Biochemist: The target is small ubiquitin-related modifier 2-like from Salvia hispanica: MADAKIEISFKNQAGEQMYVRVKVSTEIKRLLKSYCIQKHLEYGTVDFYLEGIRVPRIGTIGQAGLKDDDIIDVVAPVFGGGPSNPSC

The starting nanobody, numbered sequentially like the target, is: EVQLVESGGGVVQPGGSLRLSCAASGSISSFDMLAWYRQAPGKQRELVALILSDGRTASADSVKGRFTISRVNAKDTVYLQMNSLRPEDTALYYCYMGRIFRRSSGRYWGQGTLVTVSS

In silico complex, binder last:
Amino acid sequence: MADAKIEISFKNQAGEQMYVRVKVSTEIKRLLKSYCIQKHLEYGTVDFYLEGIRVPRIGTIGQAGLKDDDIIDVVAPVFGGGPSNPSC
Amino acid sequence: EVQLVESGGGVVQPGGSLRLSCAASGSISSFDMLAWYRQAPGKQRELVALILSDGRTASADSVKGRFTISRVNAKDTVYLQMNSLRPEDTALYYCYMGRIFRRSSGRYWGQGTLVTVSS
Repeated sequence: MADAKIEISFKNQAGEQMYVRVKVSTEIKRLLKSYCIQKHLEYGTVDFYLEGIRVPRIGTIGQAGLKDDDIIDVVAPVFGGGPSNPSC
Repeated sequence: EVQLVESGGGVVQPGGSLRLSCAASGSISSFDMLAWYRQAPGKQRELVALILSDGRTASADSVKGRFTISRVNAKDTVYLQMNSLRPEDTALYYCYMGRIFRRSSGRYWGQGTLVTVSS
């Protein structure tokens, strides 16, 4: 039972979907970091939402209530129309 | 127990504009995320644009530069300004408001407002 698998997807702002099959016992942080590695993103630069709810960054897939066919929205929010603010 | 009521949908020609409104029955300043989603017939619901409590925004690339999400806390209202509308923007548009530091009871959806873009 702990090794049951579900298929979920990530959908970025371009509408591109990446499907992943994972065990419900998988740590959410590992899943999210793996996505970022695959997409050449820094883990801290993107947010993950499931139907408007921020996907938790701790715990397992099963603890977060992720289900088969769930679509996780991946976004990189920016400030006020995207000014070119130097951060340093 | 916040009620969300969308308005401003309608029929418009390609290239036209619409402004969607989402009025909340309570204060929106306590929400961490305000958003618009849309669903066209036979398609999955998709995120259109969001605004976070710190002022950051994000939108789908397909609407970037054409749609702008905004909020007016004094009116407890979220808006979506939709410019240069295309037939592929035809969908039922849903308002969403949520609190990320609350249990599941801090999330609210509107009933939807229909936008049809056709000549």

Structural biologist: None of these binders has been made or tested, so every structure and binding effect is a prediction.

Biochemist: What does Ala58Glu do in the binder's CDR2?

Structural biologist: Ala58 rests against target Val75 and Pro77. With glutamate, predicted binding is greatly reduced, and no reliable complex emerges. A longer, charged side chain probably fits poorly against this nonpolar patch.

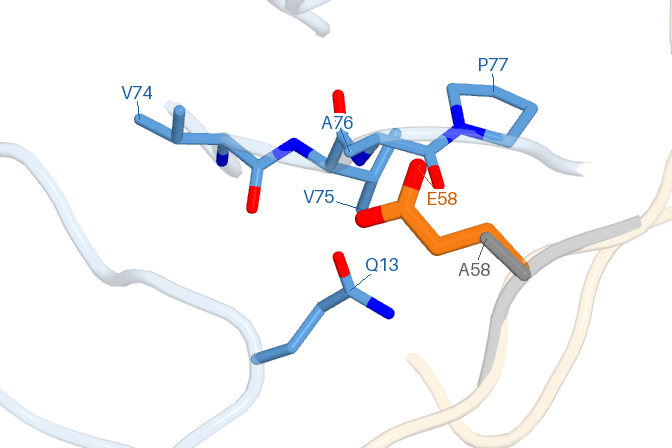
Ala58Glu overlaid on the earlier pose near target Val75 and Pro77, with the old side chain gray, the new one orange and target residues blue. In every panel, a dashed line is a polar contact in that particular model; a bond that most other predictions lack is treated as absent in the text.

Biochemist: And Arg56Lys, in the same loop?

Structural biologist: Arg56 lies along target Pro77, Val78 and Phe79. Lysine underperforms in silico and leaves the binding mode uncertain. Since the charge is kept, arginine's broad, flat guanidinium group may be what matters.

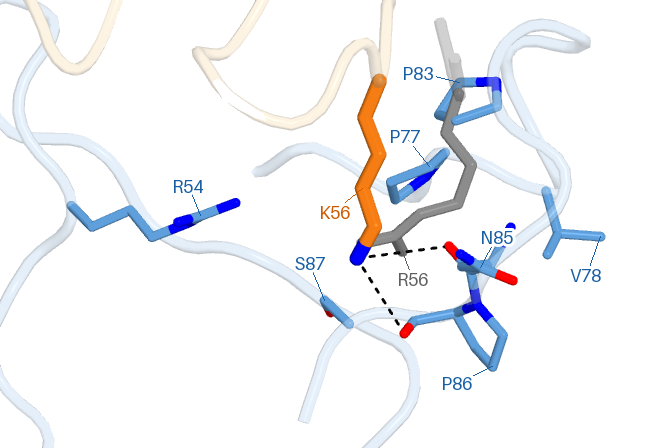
Arg56Lys with target Arg54, Pro77 and Val78.

Biochemist: What about Ser59Arg + Ser104Thr?

Structural biologist: Ser59 in CDR2 hydrogen-bonds through its backbone to target Gln13, while Ser104 in CDR3 has no consistent contact. Predicted binding is improved, and this variant becomes the incumbent. Arg59 keeps the backbone bond and Thr104 stays off the target, so the contacts don't explain the gain, and neither mutation can be credited alone.

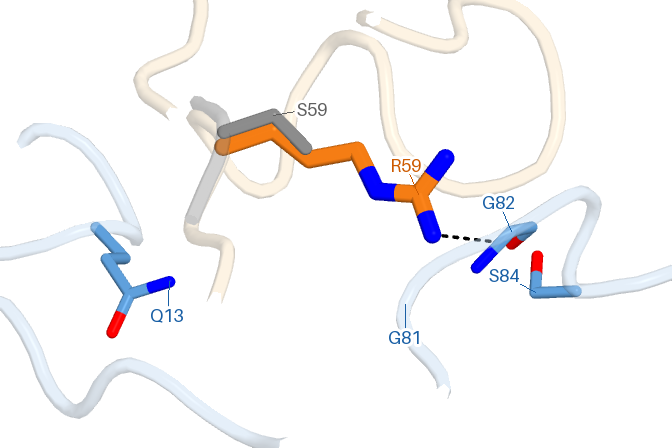
Ser59Arg with target Gln13, Gly81 and Gly82.

Biochemist: How does Leu52Ile + Tyr96Phe compare with that?

Structural biologist: Binder Leu52 in CDR2 touches target Pro77. Tyr96 in CDR3 sits against target Gly52 and hydrogen-bonds to its backbone. The pair is predicted to impair binding. Both nonpolar contacts survive, but the tyrosine's hydrogen bond goes, as does a backbone bond between binder Ile100 and target Arg54. Either mutation could be responsible.

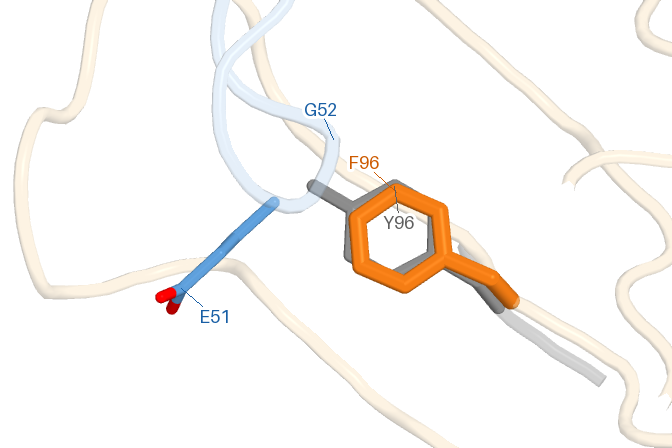
Tyr96Phe with target Glu51 and Gly52.

Biochemist: What happens with Arg103Asp?

Structural biologist: This CDR3 arginine has no lasting contact with the target. The charge reversal is predicted to be neutral, so the incumbent stays. Aspartate only grazes target Ile53, suggesting that the position is too peripheral for its charge to matter.

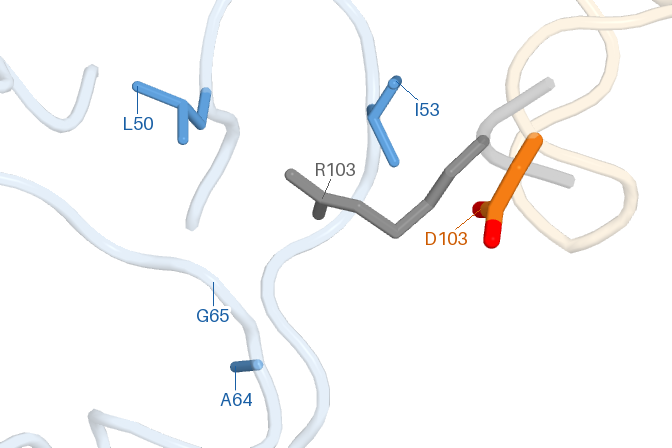
Arg103Asp with target Leu50, Ile53, Ala64 and Gly65.

Biochemist: And Ala58Arg + Tyr96His?

Structural biologist: Ala58 meets target Val75 and Pro77, and Tyr96 bonds to target Gly52. Predicted binding is far weaker, with no dependable placement of the nanobody. Crowding at 58 would fit the glutamate result, but the histidine may contribute too.

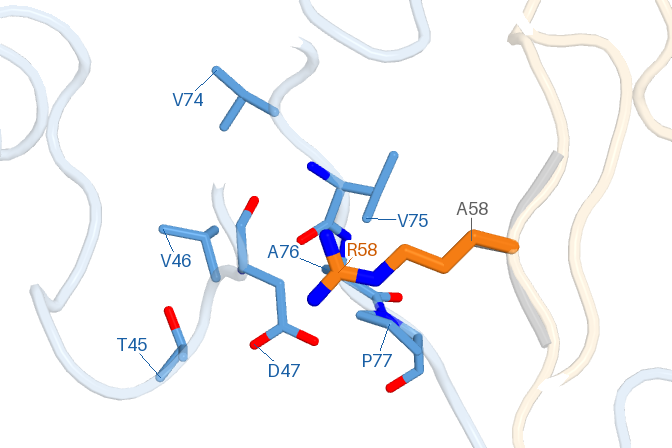
Ala58Arg overlaid on the earlier pose near target Asp47, Val75 and Pro77.

Biochemist: What does Tyr96Leu do?

Structural biologist: It removes the ring that touches target Gly52 and the hydroxyl that can bond to its backbone. This variant outperforms the incumbent by a wide margin in silico and replaces it. Leu96 contacts both Glu51 and Gly52 of the target. Binder Tyr37, in the framework, switches its hydrogen bond from the Gly52 backbone to target Asp73, and binder Leu50 gains contact with target Val75. A smaller, aliphatic side chain seems to let the surfaces settle together better.

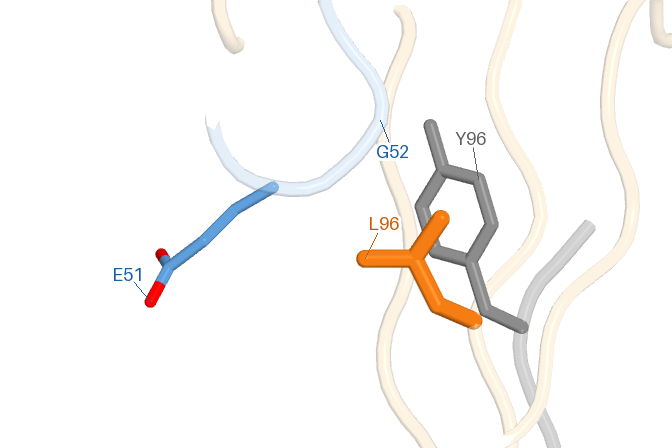
Tyr96Leu with target Glu51 and Gly52.

Biochemist: And its isomer, through Leu96Ile?

Structural biologist: Leu96 nestles against target Glu51 and Gly52. With isoleucine, predicted binding is reduced. Those contacts remain, and binder Leu52 picks up target Tyr49. However, binder Ile100 loses Tyr49, and Arg59 loses a hydrogen bond that the incumbent makes to the backbone of target Gly81. Branching next to the backbone may subtly alter how the nanobody sits.

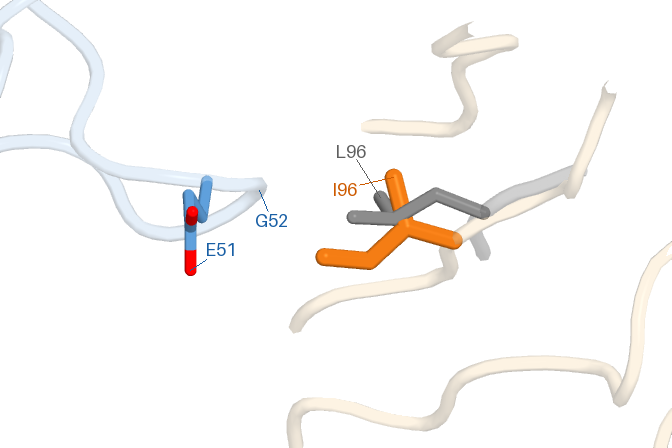
Leu96Ile with target Glu51 and Gly52.

Biochemist: What about Ala58Gly?

Structural biologist: That deletes the methyl group facing target Val75 and Pro77. It is predicted to be strongly deleterious. Glycine only brushes target Gln13 and Val75, and the binder again loses the Arg59 bond to Gly81 and the Ile100 contact with Tyr49. Alanine probably fills a small space that glycine leaves empty and larger residues overfill.

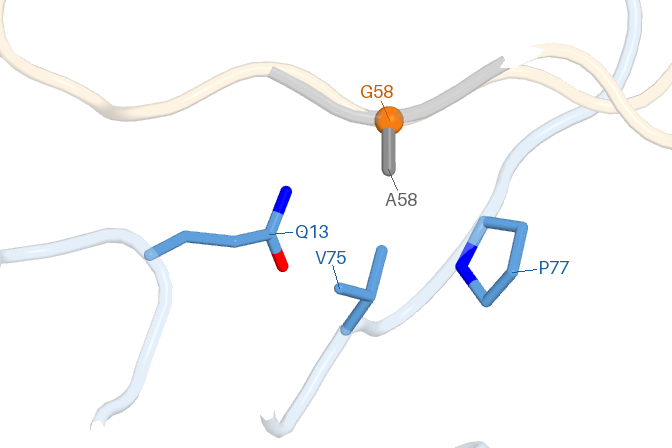
Ala58Gly with target Gln13, Val75 and Pro77.

Biochemist: How does Gly55Pro + Arg107Lys fare?

Structural biologist: Gly55 in CDR2 lightly touches target Val78 and Phe79. Arg107 in CDR3 contacts target Glu51 and Ile53, with a salt bridge to Glu51 and a hydrogen bond to its backbone. Predicted binding is weaker. Lysine keeps the salt bridge but loses the backbone bond and Ile53. Pro55 has no stable contact, and binder Arg56 now lies near the like-charged target Arg54. Lost contacts or a constrained CDR2 could each explain it.

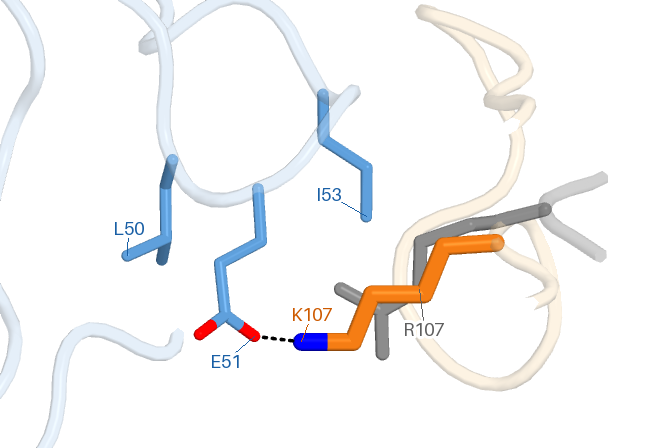
Arg107Lys with target Leu50, Glu51 and Ile53.

Biochemist: And Leu96Thr?

Structural biologist: The leucine covers target Glu51 and Gly52, and threonine underperforms it in silico. The new side chain hardly reaches either residue, the nanobody shifts, and binder Ile100 leaves target Tyr49. Threonine is probably too short and polar here, and it shares isoleucine's early branch.

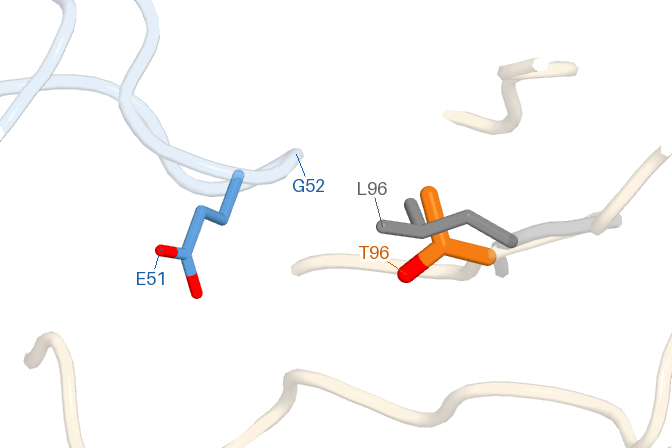
Leu96Thr with target Glu51 and Gly52.

Biochemist: What does Arg107Phe do?

Structural biologist: Arg107 pairs with target Glu51 and leans on Ile53. Phenylalanine is predicted to impair binding severely, and no trustworthy complex is modelled. A ring supplies neither the charge nor the hydrogen-bond donors that Glu51 appears to need.

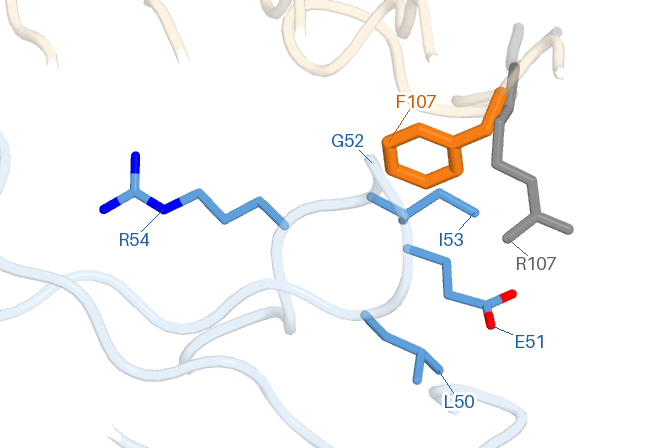
Arg107Phe overlaid on the earlier pose near target Glu51, Gly52 and Ile53.

Biochemist: What about Arg56Ser?

Structural biologist: The arginine stretches across target Pro77, Val78 and Phe79. Predicted binding is sharply reduced, and the nanobody finds no convincing position. Serine is presumably much too short to cover that segment.

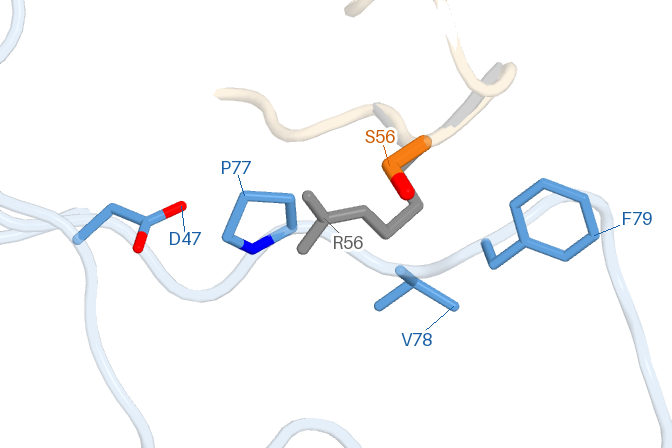
Arg56Ser with target Pro77, Val78 and Phe79.

Biochemist: And Gly106Tyr?

Structural biologist: Gly106 in CDR3 makes no persistent contact. Here predicted binding is stronger, giving a new incumbent. The tyrosine only skims target Ile53, but binder Ile100 and Ser105 now rest against that residue. At target Tyr49, binder Leu52 gains contact while binder Leu50 and Ile100 lose it. The benefit may be indirect, with the loss of a flexible glycine reshaping CDR3 around Ile53.

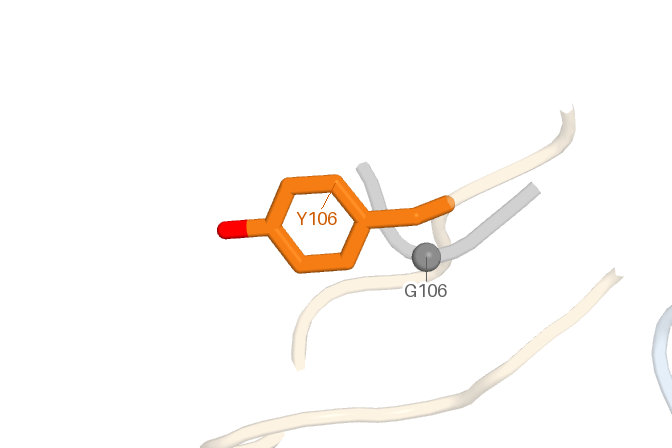
Gly106Tyr, with no target residue close enough to be drawn.

Biochemist: What happens with Thr57Ser?

Structural biologist: Thr57 in CDR2 forms a backbone-to-backbone hydrogen bond with target Val78. Predicted binding is essentially unchanged, and threonine is retained. Serine makes the same bond, which apparently doesn't depend on the methyl group.

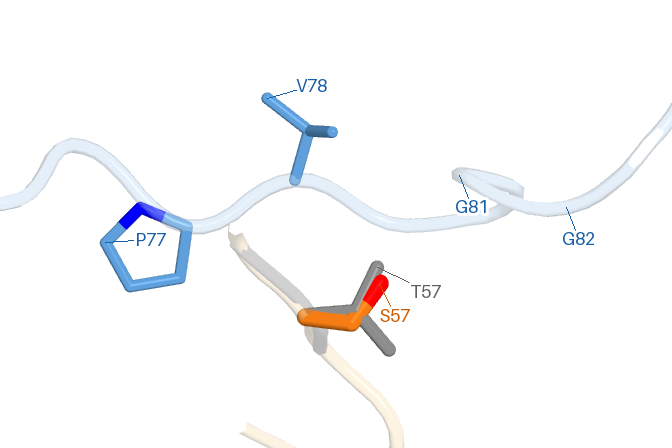
Thr57Ser with target Pro77, Val78 and Gly81.

Biochemist: And Ser105Ala?

Structural biologist: Ser105 in CDR3 sits against target Ile53. The mutation is predicted to be neutral and isn't carried forward. Alanine keeps the contact, so the hydroxyl seems dispensable.

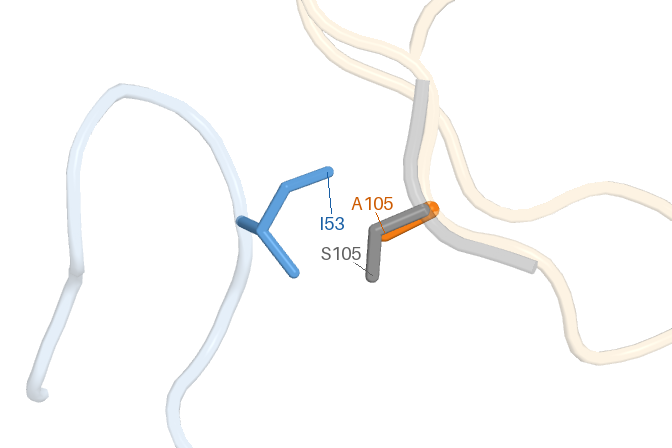
Ser105Ala with target Ile53.

Biochemist: How about Asp54Asn + Gly98Tyr?

Structural biologist: Binder Asp54 in CDR2 contacts target Phe79, and Gly98 in CDR3 just reaches target Gly52 and Ile53. Together the mutations are predicted to be highly deleterious. Asn54 keeps only a faint contact with Phe79, while Tyr98 presses against target Ile53 and Arg54. Binder Tyr37 swaps target Asp73 for the Gly52 backbone again, and Leu96 loses target Glu51, among other rearrangements. The bulky ring may undo the fit that came with Leu96, though Asn54 could share the blame.

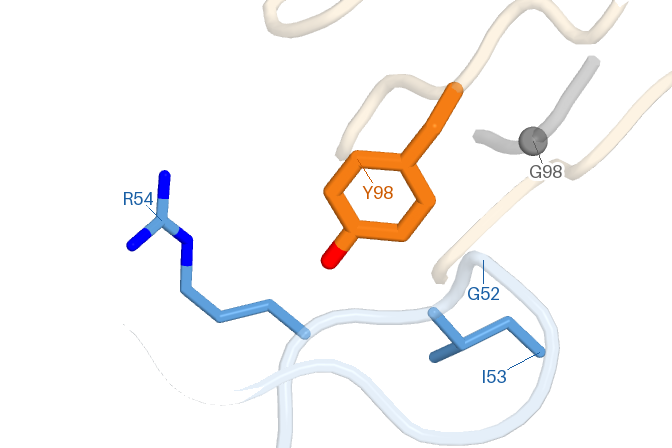
Gly98Tyr with target Gly52, Ile53 and Arg54.

Biochemist: What does Arg56Ile do?

Structural biologist: Arg56 covers target Pro77, Val78 and Phe79, though it also lies near the positive target Arg54. With isoleucine, predicted binding is much weaker, and the binding mode is unresolved. Any relief from repulsion seems to be outweighed by losing arginine's reach and flat end.

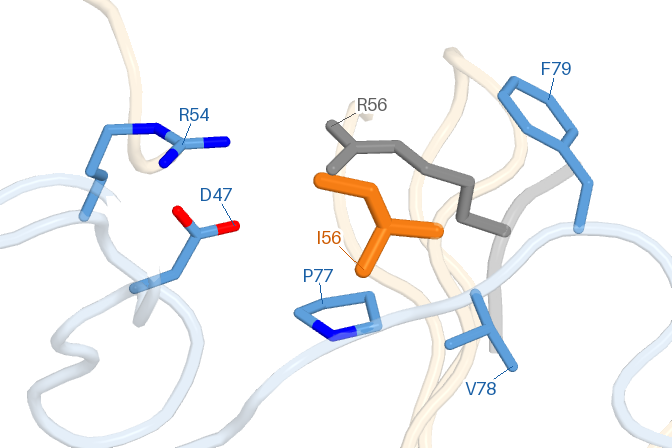
Arg56Ile overlaid on the earlier pose near target Arg54, Pro77, Val78 and Phe79.

Biochemist: Which design comes out best overall?

Structural biologist: The one carrying Ser59Arg + Tyr96Leu + Ser104Thr + Gly106Tyr. Its predicted binding is far stronger than the starting design's, and its interface is modelled with confidence. Its sequence is: EVQLVESGGGVVQPGGSLRLSCAASGSISSFDMLAWYRQAPGKQRELVALILSDGRTARADSVKGRFTISRVNAKDTVYLQMNSLRPEDTALYYCLMGRIFRRTSYRYWGQGTLVTVSS

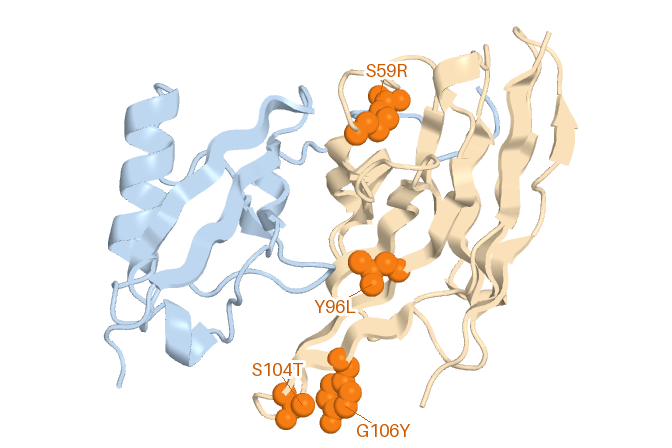
The final complex, with the target pale blue, the binder pale orange and the side chains that differ from the start as orange spheres.

Biochemist: So what does this target want from a binder?

Structural biologist: The predictions favor a close fit to two patches. Against target Val75 to Phe79, CDR2 does best with alanine at 58 and arginine at 56. Position 57 bonds through its backbone and accepts threonine or serine. Nearby, binder Arg59 bonds to target Gln13 and Gly81, although its benefit is never separated from that of Thr104.

Around target Glu51 to Ile53, the predictions favor leucine at 96, arginine at 107 for its hydrogen bonds and reach, and tyrosine over glycine at 106, probably for loop shape. The tested changes at 103 and 105 matter little. The framework supports the modelled interface, with binder Tyr37 bonding to target Asp73 and binder Glu46 pairing with target Lys11, though neither is mutated here.

The predictions argue against glycine or large charged residues at 58, lysine or shorter side chains at 56, isoleucine or threonine at 96, and phenylalanine at 107. Bulk at 98 is also suspect, but that evidence comes only from a double mutation.